User: How can a binder grip a site where carboxylates, which are costly to strip of water, lie among tyrosine rings? The target is a bacterial 2''-aminoglycoside nucleotidyltransferase, paired with a 75-residue minibinder.

Target: MDTTQVTLIHQILAAADERNLPLWIGGGWAIDARLGRVTRKHDDIDLTFPGERRGELEAMVEMLGGRVTEELDYGFLAEIGDELLDCEPAWWADEAYEIAEAPQGSCPEAAEGVIAGRPVRCNSWEAIIWDYFYYADEVPPVDWPTKHIESYRLACTSLGAEKVEVLRAAFRSRYAA

Starting binder: PLYLLYGKKELTPEERKAVLKVIDDISKFLKKKFPKEENIARLDERVKEIEALPDEEVVRQFKKFYHVYRLAARG

Predicted starting complex, target first:
């Protein structure tokens, strides 16, 4: 168990709560949060944030002793200590925040995951799997790093094969060229 | 930042150029990282097809390519 990352996640989420800033755990940590157990070591902490409130997140990172280290076209990278944050925006869409182009319900308001016994907001299974569909559309899973193959399998198993195939059909319809 | 373009139906010429450059840069990264992949070997042809798409579809392809990059670069 990576207790340093768990401690930092809780510090980030506590700081965000003080600012009434919703954050969603994404990626590998989101899978673990939804399963209620740590399934592997993680290289970074993926966060989804309200896009119009990016400045508040940056200020919070600085208050925690970190800094933004890289501007990306999908978001930004930050560091706190030796830990890397990979931050992607979501935007208000009617009644909820949504990651652009992701399946609806990508950023549930309720804390649907648990990390070390504490409820956390995290991206939906569908949003997590949609990212792997992007990857699979260009690179077959057999050529992925093992961590991604295993995470993809866990997420698909957790959502269930029938829902995964509905989701895959939607993806193919969206990205058929 | 270019992620502000997600969901747009129309781009300025400058925005379209920037998005297409990023797609091209990512395609070069993918060819370097996966040089033996059949799908990647045909990527130059597919990028040229993307360059002919309407703005909205170019933005969707940009989102896909950047998320492929996100997983491939940090995997």
């Amino acid at each position: 168990m990576d207790t340093t990352q768990v401690t930092l996640i809780h510090q980030i989420l506590a700081a965000a709560d003080e600012r009434n800033l919703p954050l969603w755990i994404g990626g590998g940590w989101a899978i673990d949060a939804r399963l209620g157990r740590v399934t592997r070591k993680h290289d970074d902490i993926d966060l989804t944030f309200p896009g119009e409130r990016r400045g508040e997140l940056e200020a919070m990172v600085e208050m925690l002793g970190g800094r933004v280290t890289e501007e990306l076209d999908y978001g930004f990278l930050a560091e706190i200590g030796d830990e890397l944050l990979d931050c992607e925006p979501a935007w208000w869409a009617d009644e909820a925040y949504e990651i652009a182009e992701a399946p609806q319900g990508s950023c549930p308001e309720a804390a649907e995951g648990v990390i070390a016994g504490r409820p956390v907001r995290c991206n939906s299974w569908e949003a997590i799997i949609w990212d792997y569909f992007y990857y699979a559309d260009e690179v077959p899973p057999v050529d992925w790093p093992t961590k991604h193959i295993e995470s993809y399998r866990l997420a698909c198993t957790s959502l269930g094969a029938e829902k995964v195939e509905v989701l895959r059909a939607a993806f193919r319809s969206r990205y058929a060229a | 930042p270019l992620y502000l373009l997600y969901g747009k139906k129309e781009l300025t010429p400058e925005e379209r150029k920037a998005v297409l450059k990023v797609i091209d840069d990512i395609s070069k990264f993918l060819k370097k990282k996966f040089p033996k992949e059949e799908n990647i070997a045909r990527l130059d042809e597919r990028v040229k097809e993307i360059e002919a798409l309407p703005d909205e579809e170019v933005v969707r392809q940009f989102k896909k390519f950047y998320h492929v990059y996100r997983l491939a670069a940090r995997g």

Model: All structures and binding effects here are computed rather than measured. Each mutant carries one swap in the binder and is compared with the incumbent, the best design so far.

User: Binder R70, in helix 3, forms salt bridges with target D46, D86 and E88 and touches Y74. Might R70L be expected to bind more poorly?

Model: Yes, far poorer binding is expected. Leucine keeps the tyrosine contact but loses every bridge, probably leaving the acidic cluster without a countercharge.

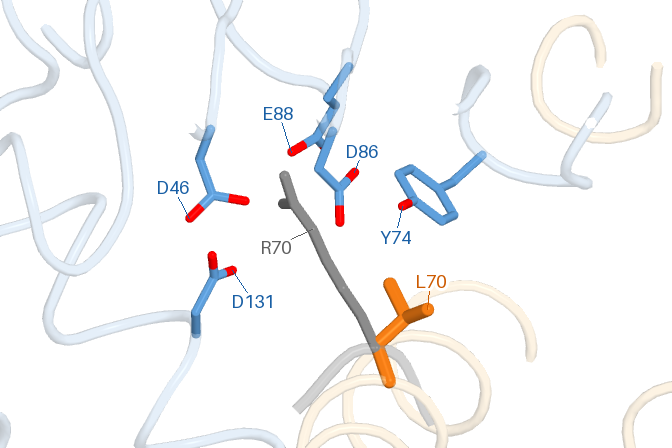
R70L near target D46, Y74, D86 and E88, with the old side chain gray, the new orange and target residues blue. Here and below, any dashes link polar atoms that lie close in one sampled model; some don't hold up in repeat predictions, and the text doesn't count them.

User: Binder R74, a turn along, bridges to target D86 and hydrogen-bonds to Y74 and, through its backbone, K147. Does R74L favor or disfavor binding?

Model: It favors predicted binding and joins the incumbent. Leucine gives up those bonds and rests against target Y74, suggesting that nonpolar packing is worth more here.

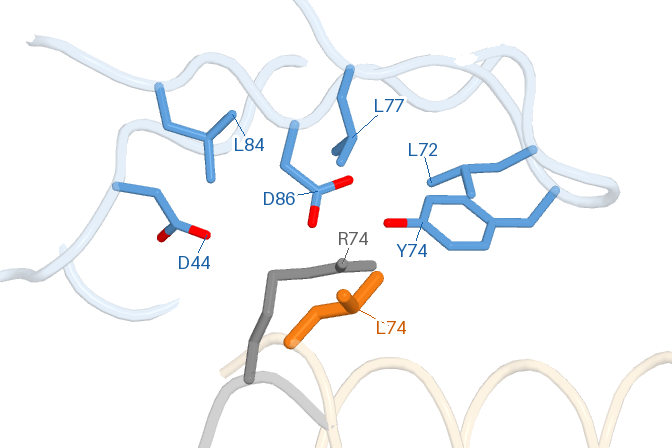
R74L near target L72, Y74, L77 and D86.

User: Binder E37, in helix 2, touches target P140 near the like-charged D143. How does binding shift, if at all, with E37D?

Model: Predicted binding hardly shifts, so E37 stays. Aspartate touches both residues, but presumably faces the same repulsion.

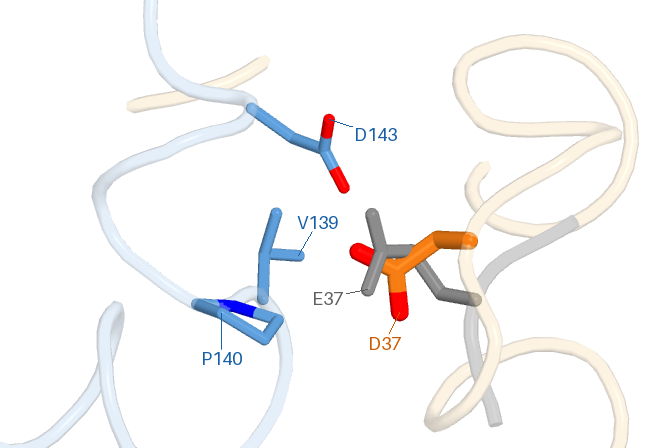
E37D near target P140 and D143.

User: Binder Y6, in the opening loop, lies against target A100. Is Y6L predicted to improve on the incumbent?

Model: No, it is a large step backward. Leucine touches target A100 and Y74, but binder Y3 loses packing against target D73 and G75. The ring may help position this loop.

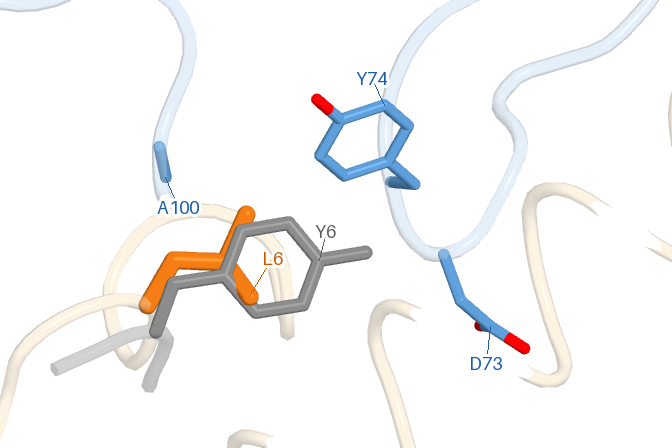
Y6L near target D73, Y74 and A100.

User: Binder L74 now rests on target Y74. Might L74I bind more poorly?

Model: No, predicted binding is similar, and leucine stays. Isoleucine keeps that contact and adds target L77, so either hydrophobic shape seems acceptable.

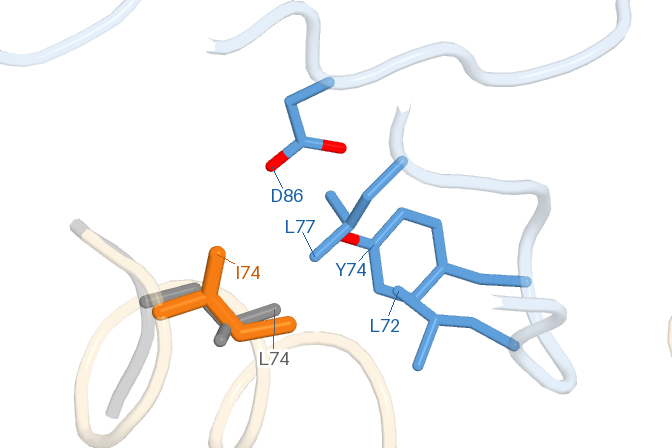
L74I near target Y74 and L77.

User: Binder V68, in helix 3, sits against target Y134, Y135 and E138. Comment on whether V68L favors binding.

Model: It strongly disfavors modelled binding. Leucine loses target Y134, and binder Y66 loses some contact with target D73. The longer side chain probably nudges the helix out of place.

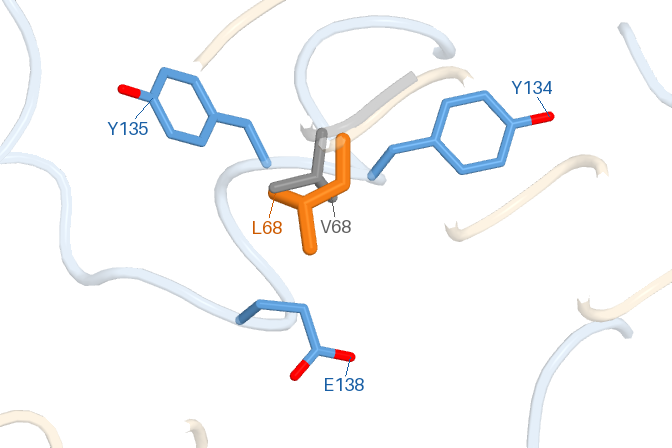
V68L near target Y134, Y135 and E138.

User: Binder V22, in helix 1, only grazes target D73. Which way does V22N move binding, if at all?

Model: Downward, in the prediction. Asparagine is just as peripheral, while binder Y66 loses its hydrogen bond to the target D73 backbone. A polar group here may unsettle the binder's own packing.

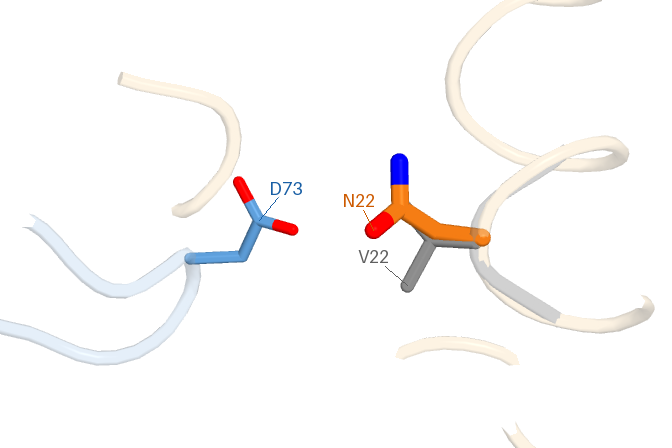
V22N near target D73.

User: In the incumbent, binder R70 bridges to target D46, D86, E88 and D131. Is R70N a predicted improvement?

Model: No, a step backward. Asparagine hydrogen-bonds to target Y74 and D86 but, like leucine, is neutral. Both results point to a need for arginine's charge and reach.

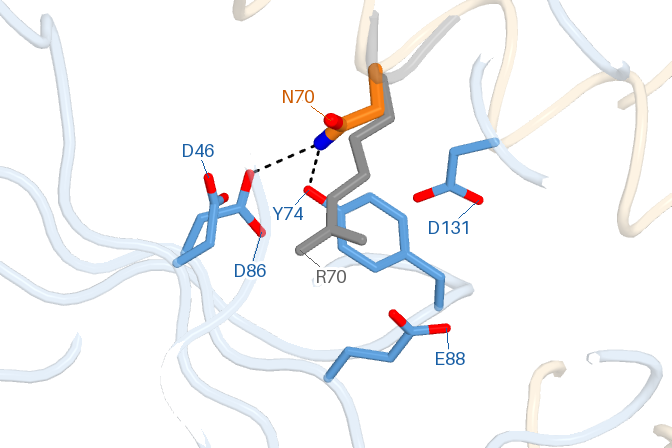
R70N near target D46, Y74, D86, E88 and D131.

User: Binder P1, at the chain's tip, scarcely meets target E71. Should P1M be expected to weaken binding?

Model: No, similar binding is expected, and proline stays. Methionine only brushes target D73, so this position probably contributes little.

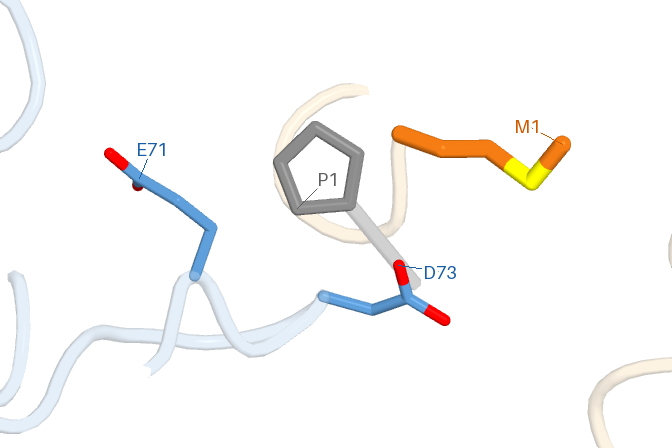
P1M near target E71 and D73.

User: Its loop neighbor, binder L2, leans on target D73. Does L2F favor or disfavor binding?

Model: It heavily disfavors predicted binding. Phenylalanine finds no stable contact, and binder Y3 loses its hydrogen bonds to target R54 and D73. The bulkier ring may displace the loop.

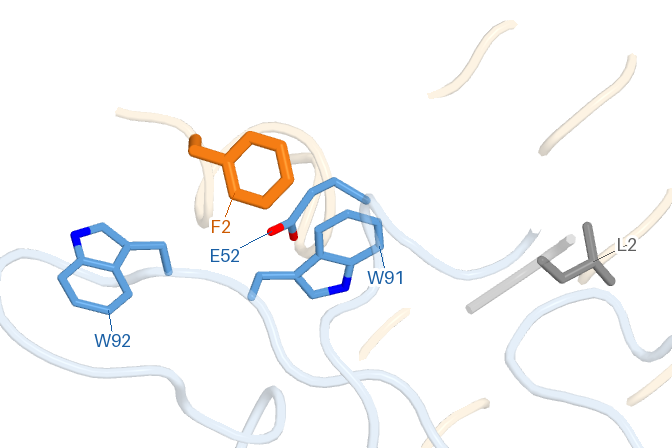
L2F near target E52, W91 and W92, with the old binder laid onto the new pose.

User: Binder F34, in a loop, touches target V139. How does binding respond to F34H?

Model: Computed binding falls sharply. Histidine still touches that valine, so the local contacts don't explain the drop.

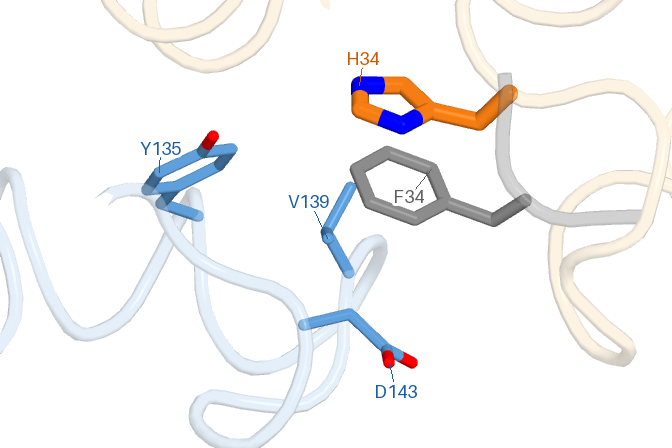
F34H near target Y135, V139 and D143.

User: Binder E37 still sits by target P140 and D143. Is E37I predicted to beat the incumbent?

Model: No, it falls far behind, although isoleucine touches both and removes the like charge. Since aspartate is tolerated, this position may prefer a polar or acidic side chain.

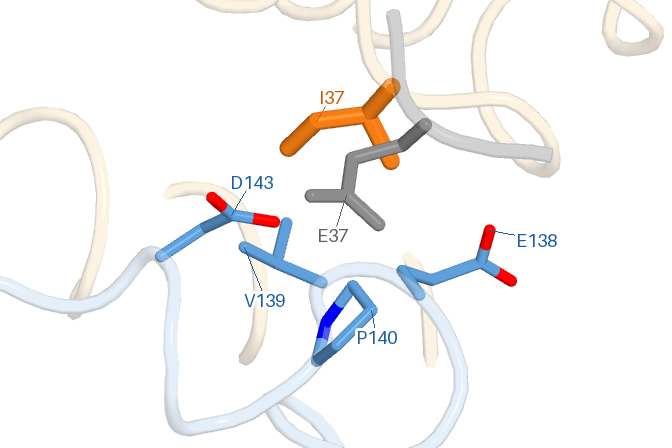
E37I near target P140 and D143.

User: Binder K63, in helix 3, bridges to target E88, hydrogen-bonds to the A100 backbone and touches A100, E101 and Y134. Might K63V bind more poorly?

Model: No, it is predicted to bind better, and the incumbent becomes R74L+K63V. Valine keeps only the packing against target A100 and E101, while binder F34 and K36 gain contact with target D143. Perhaps lysine's bonds don't repay the cost of shedding its water.

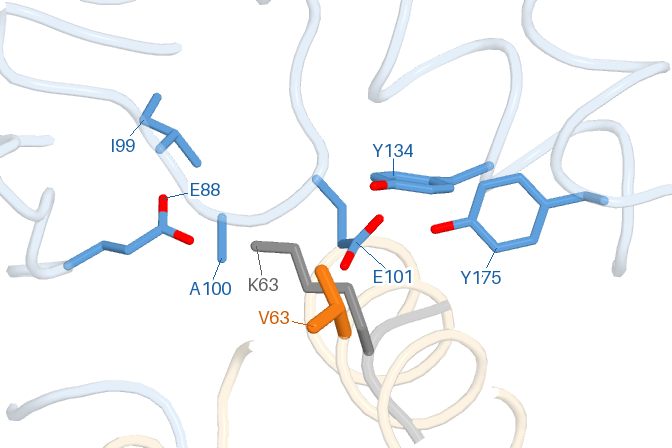
K63V near target E88, A100, E101 and Y134.

User: Binder Q61, also in helix 3, hardly reaches target Y175. Does Q61K help or hinder binding?

Model: It hinders predicted binding. Lysine makes no firmer contact, and binder K36 loses a salt bridge to target D143. The effect may be indirect, but its cause is unclear.

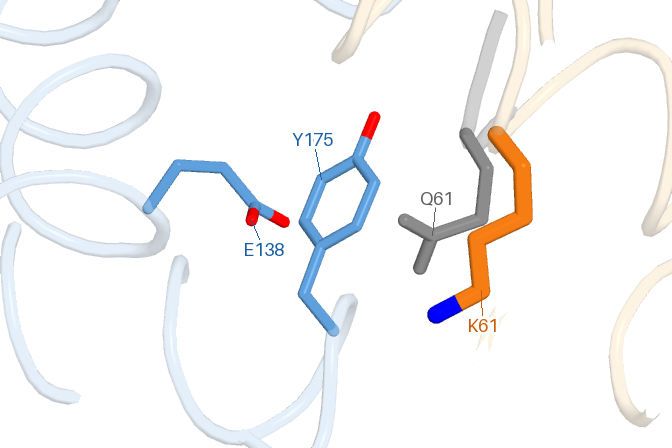
Q61K near target E138 and Y175.

User: Next door, binder R60 touches target E101, R174 and Y175, with a salt bridge to E101 and a backbone hydrogen bond to Y175. How does binding shift with R60E?

Model: It shifts far downward in the prediction. Glutamate loses these contacts and lies near target E101, which probably repels it.

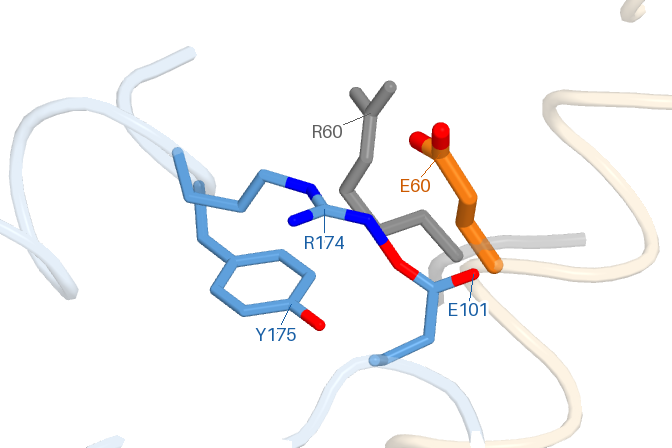
R60E near target E101, R174 and Y175.

User: Binder Y66, in helix 3, lies against target D73 and Y74 and hydrogen-bonds to that aspartate's side chain and backbone. Is Y66N predicted to improve on the incumbent?

Model: Yes, it is an improvement and is kept. Asparagine touches both residues without those bonds, while binder H67 regains a hydrogen bond to target D131 lost with K63V. A smaller side chain may let the helix settle better.

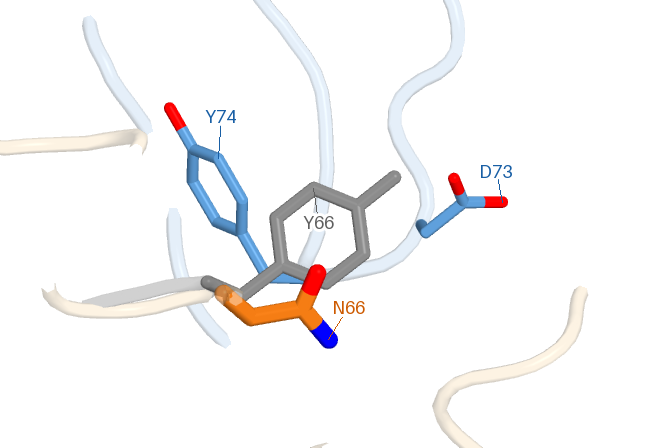
Y66N near target D73 and Y74.

User: Which design is best overall?

Model: R74L+K63V+Y66N, which has a confidently modelled interface and is predicted to bind far better than the start.

Final binder: PLYLLYGKKELTPEERKAVLKVIDDISKFLKKKFPKEENIARLDERVKEIEALPDEEVVRQFVKFNHVYRLAALG

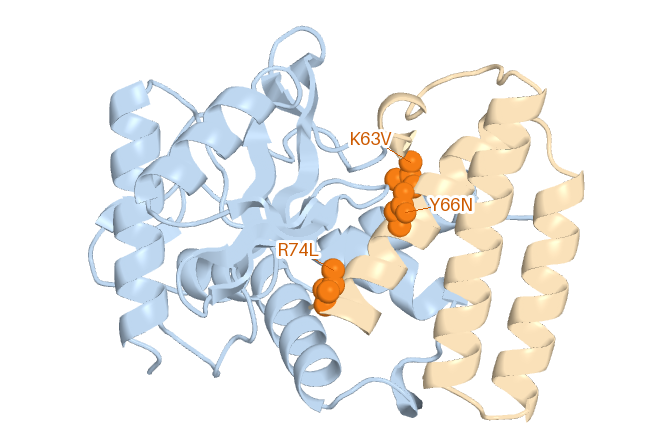
The final complex, with the target pale blue, the binder pale orange and the R74L+K63V+Y66N side chains as orange spheres.

User: What does this target want from a binder?

Model: The predictions favor selectively placed positive charge on helix 3: binder R70 at the target's D46, D86 and E88 cluster, and binder R60 beside target E101. Around them, they favor compact valines at binder positions 63 and 68, asparagine at 66, and leucine or isoleucine at 74. Binder Y3, K64, H67 and L71 also carry the modelled interface, though no swap tests them.

Elsewhere in the binder, they favor keeping L2, Y6, V22, F34 and Q61, with either acid at 37. They argue against neutralizing 70, reversing the charge at 60, or adding bulk at 2 or 68. Nor is every polar bond worth keeping: at 63, 66 and 74, they favor smaller side chains that give up such bonds and simply pack against the target.